The target is a decapping nuclease from Eurotiomycetidae.

Target sequence: MPKAPLLKGLLLPIGEIPLDSIHPDPNISCTKKDLKTITSYNLLPKKEKSMVVPGTPSIYKPPTTPTHIPPDSGKYILDPNSLIFPNCSLEPLLRAITTTTTTTGKPKVNLTTTDLITDRRNLRLLLGFVSSSKKPFRIDVEVINTTVLLSLWTSSKTNFVGQFQGYGHSFEKAATWNPRYIRGSIIHNRAVRYTLGGIHILLRYEVDACMPGKPPPAHTSTSTPTNTNHQSPTGIRVINSGTLVHPNRIIEIKTGPVSKRLDNSKNLEQMWFSHTPILCTGQYQPDGTFLPARAQNMEKEGRLEQWERDNEEKIRKLVRVLEMVFEVVRGVPHRCALVHDGDGVLRVYQVDENAKGGLGRGVPRDLRALWDVDVK

Starting binder sequence: FRYEDDEELRALAREYNRRARDFGAALARAFEKDTDYTPEFERAVKRWWRAFDAYFDTLDRKQRQ

Predicted structure:
Amino acid sequence: MPKAPLLKGLLLPIGEIPLDSIHPDPNISCTKKDLKTITSYNLLPKKEKSMVVPGTPSIYKPPTTPTHIPPDSGKYILDPNSLIFPNCSLEPLLRAITTTTTTTGKPKVNLTTTDLITDRRNLRLLLGFVSSSKKPFRIDVEVINTTVLLSLWTSSKTNFVGQFQGYGHSFEKAATWNPRYIRGSIIHNRAVRYTLGGIHILLRYEVDACMPGKPPPAHTSTSTPTNTNHQSPTGIRVINSGTLVHPNRIIEIKTGPVSKRLDNSKNLEQMWFSHTPILCTGQYQPDGTFLPARAQNMEKEGRLEQWERDNEEKIRKLVRVLEMVFEVVRGVPHRCALVHDGDGVLRVYQVDENAKGGLGRGVPRDLRALWDVDVK
Amino acid sequence: FRYEDDEELRALAREYNRRARDFGAALARAFEKDTDYTPEFERAVKRWWRAFDAYFDTLDRKQRQ
């Protein structure tokens, strides 16, 4: 019975990838190559119809110890990109790309040579699938030229916390602050590009925080004049403010009881995909009192490299399943969805473009120009 | 290795916490002035970075031993 929501608005399957059909090349490199920071942005509340590019992650503000932080409670937005951009959750990324330019005025990435545009979470779901996870999921697919765009499908955009589920949201609130130019920001996203197993990937991920910049002797303003802002054809206002924070300042925040090791394989996997260097941990005693927050540079400690070495087989399987997905979806004139219902088979469905309440319109027409050669 | 039993790390943690309190106070005062940057806040961030570096450089060294 629960499988019916995952199939909403889909036709019959057009392809199947059973787990046991995935035969990776044992000789491919598992190392991310040519890693480059491309852009970032903040989304403001939906009513403001605005995004800040490049914005900034929330700035880490060290909590003092001992600290009592309230448990998480109430309503939380799970997917601000999808909530604000129901027709195309990747729209704000593409808008940020057009705004974040080199000295010659061109975007920092060439989408005509990009194989895959995806959120980190989609790659983690596919990694789980190739590792025999039973977790069901749906990932919607749009193809532009040869570029495959992945968007997670969810039945709910919010989560309500009525009983104890930890301190994660409350700790992040206590351990960070927002500069005024991102006041009211609901998410900071960052995008990197790299090649993995020959696949050219543009990866978007949520950033929890960044370390404060070490101050220069002379203070410089981080704000841009509002006269550089512009309205997009779809109605979102792009505010040019903030800075594209150096990769070495990016922080993943995790919380847990003092008995739990937070530098575990699951958290290192998350950081490995985005190449996030710093793990900041808030650990609490049984009475809910937090110890001093730790910050460890997992990249400098060789922990990301070690995770990669320990997981080469599943990384190679991820590369292979992505190739198999590309073979199916690039051959179809309609949009697709990837569905795993827990049975060890990744199925490709054609989307019913006429279904009531189905998929949004996809990538806005003006943004498709990013795939044009010699766009003027 | 038990970090709460190491006197060098405990002393550095006390200084880190002191500078963290100064950081938060300076930030709050900057917001009262409708800005996210003041000379006071810049100094507090600089002092906090020194305490951060001292603590975590020492922690990293002890973890490698």
């Amino acid at each position: 019975m629960p499988k019916a929501p995952l199939l909403k608005g889909l036709l019959l399957p057009i392809g199947e990838i059973p787990l046991d059909s995935i035969h990776p090349d044992p000789n491919i490199s598992c190392t991310k190559k040519d890693l480059k920071t491309i852009t970032s942005y903040n989304l403001l509340p939906k009513k403001e119809k605005s995004m800040v590019v490049p914005g900034t992650p929330s700035i880490y503000k060290p909590p003092t110890t001992p600290t009592h932080i309230p448990p998480d409670s109430g309503k939380y937005i799970l997917d601000p990109n999808s909530l604000i951009f129901p027709n195309c959750s990747l729209e704000p990324l593409l808008r940020a790309i057009t705004t974040t330019t080199t000295t010659t005025g061109k975007p920092k990435v060439n989408l005509t040579t990009t194989d895959l545009i995806t959120d980190r979470r989609n790659l983690r779901l596919l990694l789980g699938f190739v590792s025999s996870s039973k977790k069901p999921f749906r990932i919607d697919v749009e193809v532009i030229n040869t570029t495959v765009l992945l968007s997670l499908w969810t039945s709910s955009k919010t989560n309500f916390v009525g009983q104890f589920q930890g301190y994660g949201h409350s700790f992040e609130k206590a351990a960070t602050w927002n500069p005024r130019y991102i006041r009211g920001s609901i998410i900071h996203n960052r995008a990197v590009r790299y090649t993995l197993g020959g696949i050219h990937i543009l990866l978007r991920y949520e950033v929890d925080a960044c370390m404060p910049g070490k101050p220069p002797p002379a203070h410089t303003s981080t704000s841009t004049p509002t006269n550089t802002n512009h309205q997009s054809p779809t109605g979102i206002r792009v505010i040019n403010s903030g800075t594209l924070v150096h990769p070495n300042r990016i922080i993943e925040i995790k919380t847990g009881p003092v008995s739990k090791r937070l530098d575990n394989s699951k958290n290192l996997e998350q950081m490995w995909f985005s190449h996030t260097p710093i793990l900041c941990t808030g650990q609490y005693q049984p009475d809910g009192t937090f110890l001093p927050a730790r910050a460890q540079n997992m990249e400098k400690e060789g922990r990301l490299e070690q995770w990669e070495r320990d997981n080469e087989e599943k990384i190679r399987k991820l590369v292979r399943v992505l190739e198999m997905v590309f073979e199916v979806v690039r051959g179809v004139p309609h949009r697709c969805a990837l569905v795993h219902d827990g049975d060890g088979v990744l199925r490709v469905y054609q989307v019913d473009e006429n279904a009531k309440g189905g998929l949004g319109r996809g990538v806005p027409r003006d943004l498709r120009a990013l795939w044009d050669v010699d766009v003027k | 290795f038990r970090y709460e039993d190491d006197e060098e790390l405990r002393a550095l943690a006390r200084e880190y916490n002191r500078r963290a309190r100064d950081f938060g106070a300076a930030l709050a005062r900057a917001f009262e002035k409708d800005t996210d940057y003041t000379p006071e806040f810049e100094r507090a961030v600089k002092r906090w970075w020194r305490a951060f570096d001292a603590y975590f450089d020492t922690l990293d060294r002890k973890q490698r031993q």

All structures and binding outcomes described here are computed predictions, not measurements.

## Step 1: A20Y

A20Y is expected to reduce affinity. In the starting design, the parent for this step, A20 lies in helix 1 against target P62. With tyrosine there, the binder cannot be placed reliably on the target. A likely explanation is that a space suited to a methyl group cannot take an aromatic ring. Alanine stays.

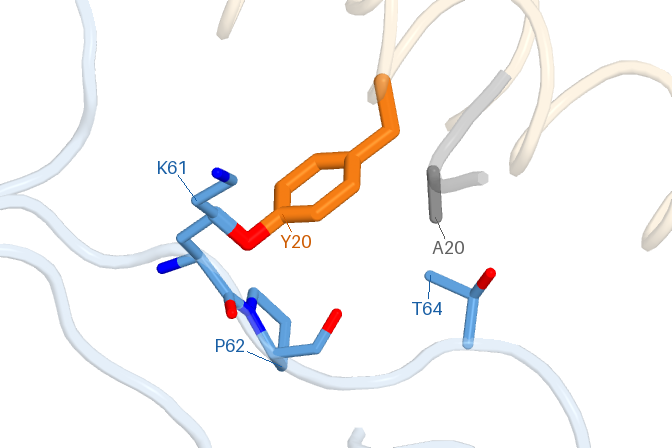
A20Y beside target K61, P62 and T64, with the old side chain in gray, the new one in orange and target residues in blue. Only one of the repeated predictions is pictured each time, with dashes for its possible hydrogen bonds; the description keeps to bonds found in a majority of the models.

## Step 2: F23V

Predicted binding is essentially unchanged by F23V. The parent's F23, in helix 1, rests against target K61, P62 and P212, whereas the smaller valine only grazes P62. The binder also shifts: its L27 trades target K61 for I59, and its Y37 meets target K214. These new contacts may offset the missing ring, but with no net gain, F23 is kept.

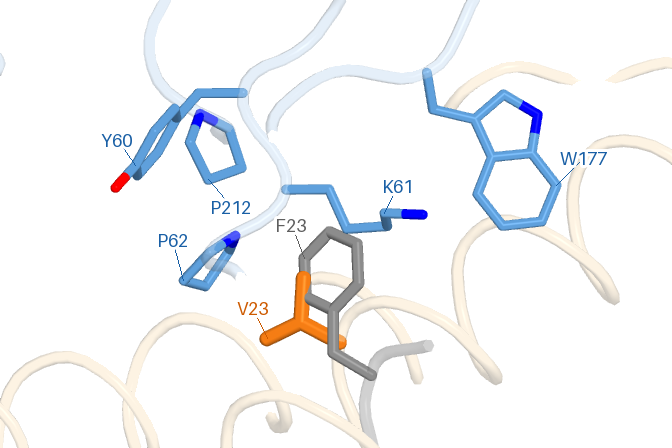
F23V with target Y60, K61, P62, W177 and P212.

## Step 3: D36F

The D36F variant is expected to be a much weaker binder. D36, in the loop between the binder's helices, touches target P179 and hydrogen bonds to the backbone of target R180. Phenylalanine's side chain cannot make that bond and needs more room. Either could matter, though the variant yields no dependable bound structure to examine. The parent stands.

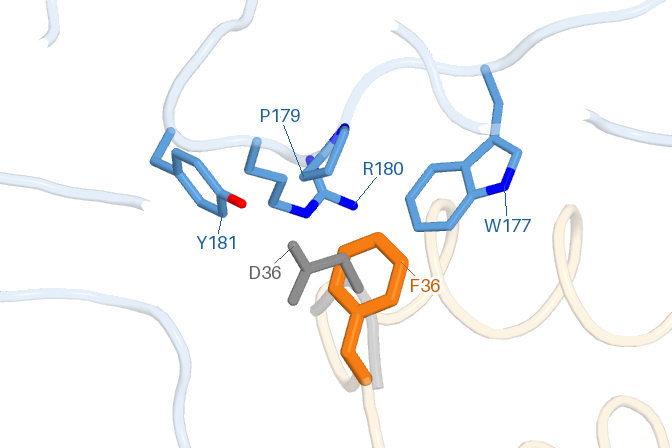
D36F laid onto the parent's pose, near target W177, P179, R180 and Y181.

## Step 4: F41D

F41D is predicted to diminish binding. From helix 2, the parent's F41 leans on target W177; with aspartate, the placement of the binder becomes uncertain. A charged group is costly to remove from water, so it is probably a poor substitute in this hydrophobic setting. The mutation is dropped.

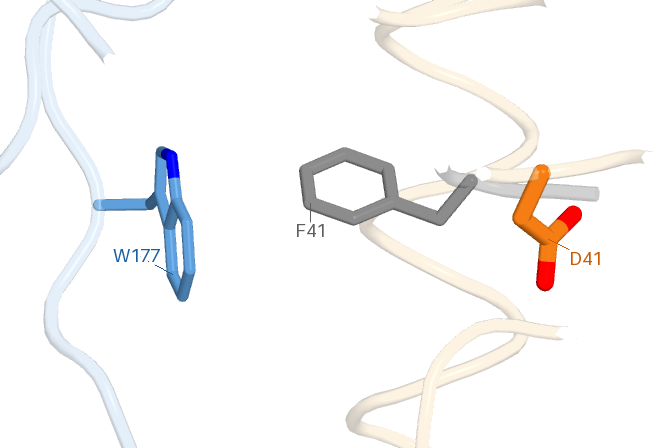
F41D superimposed on the parent's pose, with target W177.

## Step 5: E4R/F41L

Together, E4R/F41L are expected to enhance affinity greatly. Position 4, in a loop near the binder's N-terminus, makes no lasting target contact as either residue. At position 41, phenylalanine lay against target W177, but leucine meets target P212, and the binder settles differently. Its F23 gains target M211, its L27 gains target I59, and its A28 reaches target W177. Meanwhile, binder F23 and L27 leave target K61, and binder W48 leaves target M211.

Unlike aspartate, leucine keeps position 41 hydrophobic, and its shape may allow a better fit than the ring does. That makes F41L a plausible contributor, but neither mutation is tested alone. The double mutant becomes the parent.

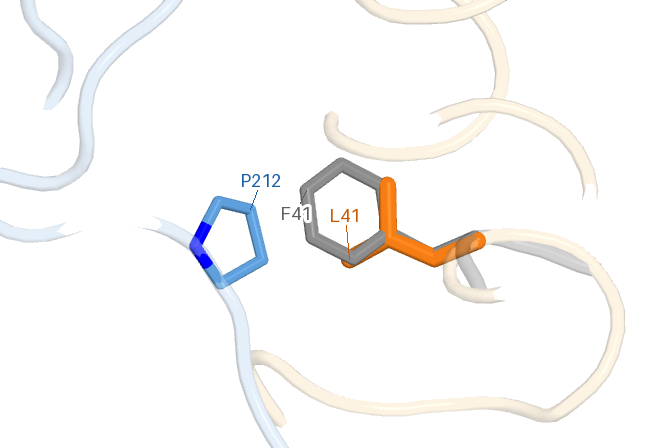
F41L beside target P212, with the previous binder laid onto the new pose.

## Step 6: L27F

With L27F, the design is predicted to bind far worse than its new parent. L27, in helix 1, nestles against target I59 and W177, and the variant has no trustworthy bound arrangement. Both side chains are hydrophobic, which suggests that the trouble is the size or flat shape of the ring. Leucine is retained.

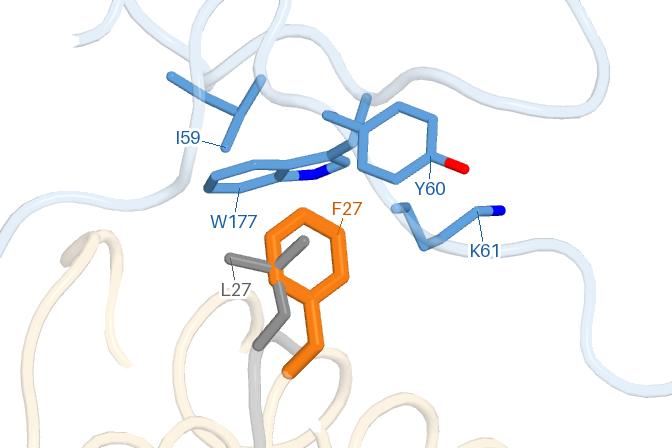
L27F among target I59, Y60, K61 and W177.

## Step 7: Y16F/D34M

Predicted binding is sharply reduced by Y16F/D34M. In helix 1, residue 16 touches target P292 with or without its hydroxyl. In the binder's loop, D34 forms a salt bridge with target R180, whereas the uncharged methionine finds no stable partner. Binder F23 also loses target M211. The broken charge pair is the most apparent explanation, although the effects of the two mutations cannot be separated. Neither is carried forward.

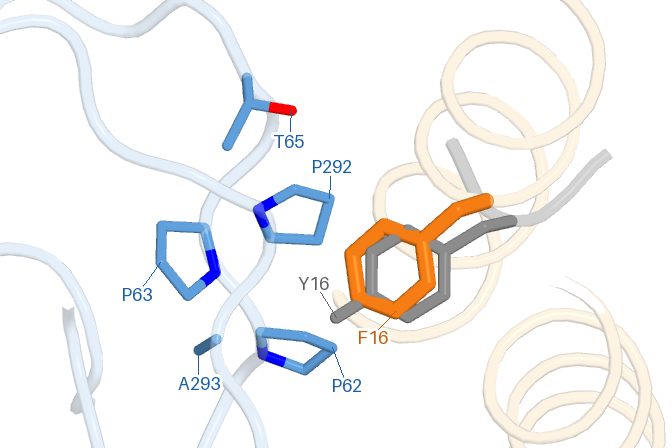
Y16F with target P62, P63, T65, P292 and A293.

## Step 8: F56H

F56H is expected to reduce affinity substantially. Late in helix 2, F56 lies across target P292, A293 and R294. Histidine keeps the contact with R294 and hydrogen bonds to the backbone of A293, but gives up P292. Elsewhere, binder D36 gains a backbone hydrogen bond with target G213.

New hydrogen bonds often bring little net benefit, because they replace bonds to water. Here they apparently fail to make up for the nonpolar ring's broader coverage. The parent keeps F56.

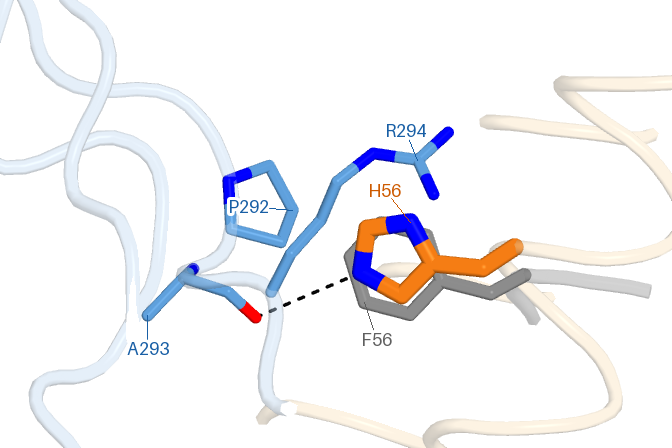
F56H alongside target P292, A293 and R294.

## Step 9: W49M

W49M is predicted to diminish binding markedly. The tryptophan, in helix 2, spans target M211 and A295, while methionine holds no consistent contact. Binder F23 loses target M211 as well, though binder Y16 gains a hydrogen bond to the backbone of target A293. A slim, flexible side chain seems unable to fill in for the broad indole ring, and W49 remains.

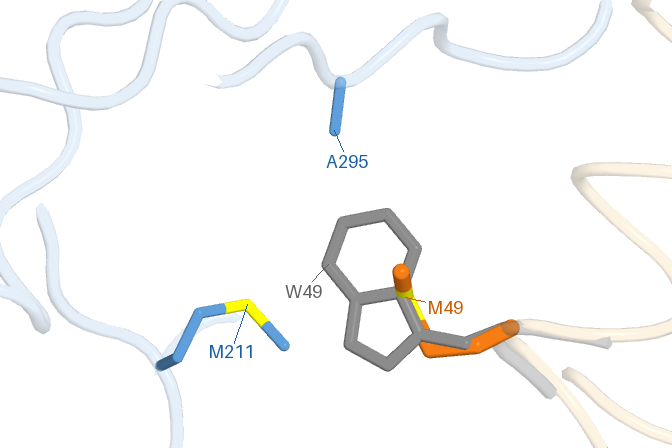
W49M with target M211 and A295.

## Step 10: E32N/D60A

The E32N/D60A variant is expected to be a far weaker binder. At the end of helix 1, residue 32 only brushes target R180 before and after. In helix 2, alanine removes the salt bridge between binder D60 and target R294. Binder Y16 again picks up a hydrogen bond to the backbone of target A293. As in step 7, a lost salt bridge is the leading suspect, but the accompanying mutation may contribute. Both are discarded.

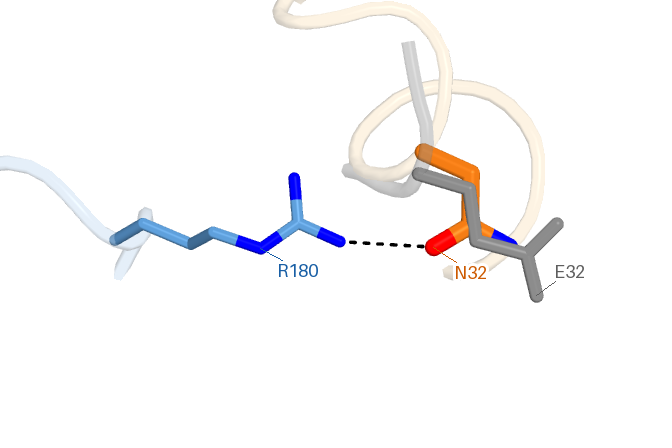
E32N near target R180.

## Step 11: Y37E

Y37E is predicted to boost binding. In the binder's loop, tyrosine lies along target G213, K214 and P215. Glutamate lets go of P215, keeps G213 and K214, and adds a salt bridge to target R249. Nearby, binder D36 now hydrogen bonds to the backbone of target G213 through both its backbone and its side chain, and binder E32 gains a backbone hydrogen bond to target R180.

The new charge pair probably helps anchor the loop where its neighbors can also engage. This variant becomes the parent.

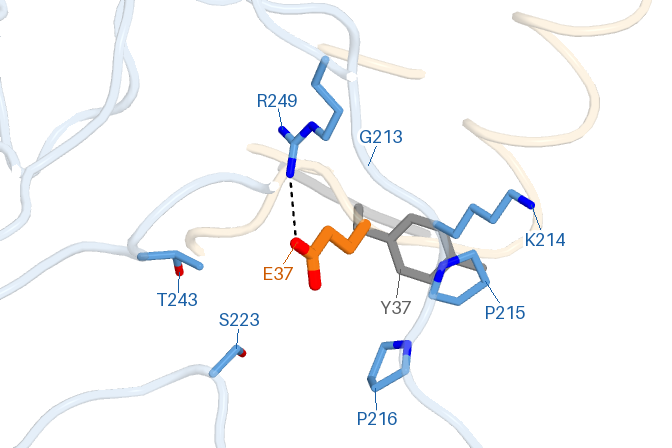
Y37E with target G213, K214, P215, P216 and R249.

## Step 12: F31M/E37D

With F31M/E37D, predicted binding is reduced. F31, in helix 1, covers target I59, W177, N178 and P179; methionine retains only W177 and P179. At binder position 37, aspartate still touches target G213 and K214 but lacks the salt bridge to R249, presumably because it is one carbon shorter than glutamate.

Binder E32 also loses its backbone bond to target R180, and binder P39 and E42 part from target P215, while binder N17 gains a hydrogen bond to target T65. Either mutation could account for the decline, and neither is kept.

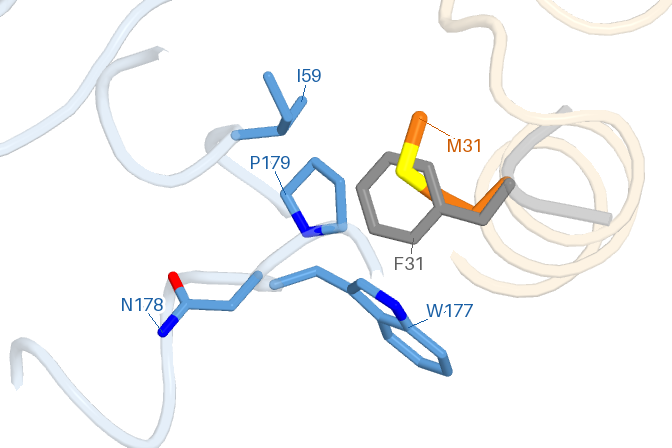
F31M beside target I59, W177, N178 and P179.

## Step 13: N17Q

The N17Q variant is predicted to bind worse. N17, in helix 1, touches target T64 and hydrogen bonds to the backbone of target T65. Glutamine preserves these interactions and adds packing and hydrogen bonding with T65. In addition, binder Y16 bonds to the backbone of target A293, and binder F23 meets target K61. The contacts do not explain this outcome. Asparagine stays.

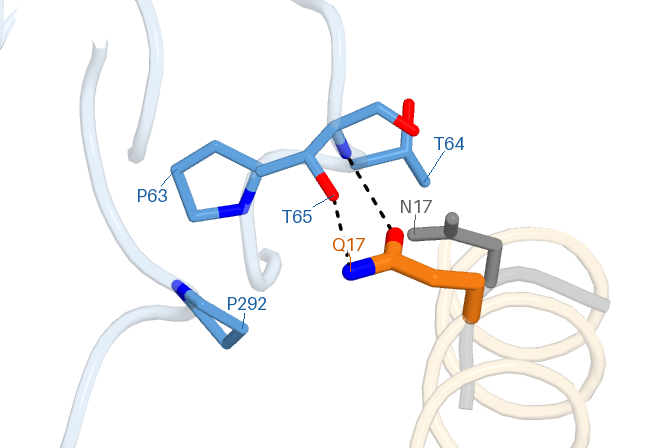
N17Q with target P63, T64, T65 and P292.

## The final design

The best design carries E4R/Y37E/F41L and is expected to be a much stronger binder than the starting design.

Final binder sequence: FRYRDDEELRALAREYNRRARDFGAALARAFEKDTDETPELERAVKRWWRAFDAYFDTLDRKQRQ

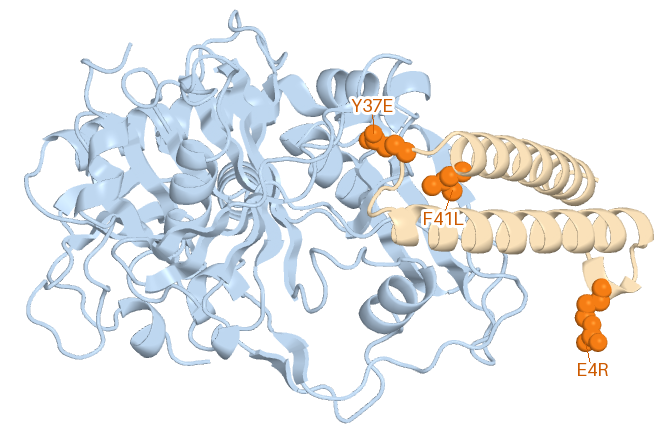
The whole final complex, with the target in pale blue, the binder in pale orange and the side chains that differ from the start as orange spheres.

## What this target wants

The predictions favor a hydrophobic face with carefully matched shapes. On binder helix 1, that means a small A20 against target P62, L27 against target I59 and W177, and probably an aromatic F31 beside it. Binder position 23 is more forgiving, tolerating valine in the starting design. On helix 2, the preferred residues are W49 over target M211 and A295, and F56 along target P292 to R294. Binder L41, against target P212, is favored in combination with R4.

Around this face, the predictions favor acidic binder residues paired with target arginines: D34 with R180, E37 with R249, and D60 with R294. The evidence is most direct for E37, since the others change only in double mutants.

The changes to avoid are bulky rings at binder positions 20, 27 and 36, aspartate at 41, a slimmer side chain at 49, a polar ring at 56, and probably anything that breaks those salt bridges. Extra contacts alone are an unreliable guide: at binder position 17, the predictions prefer asparagine even though glutamine touches more of the target.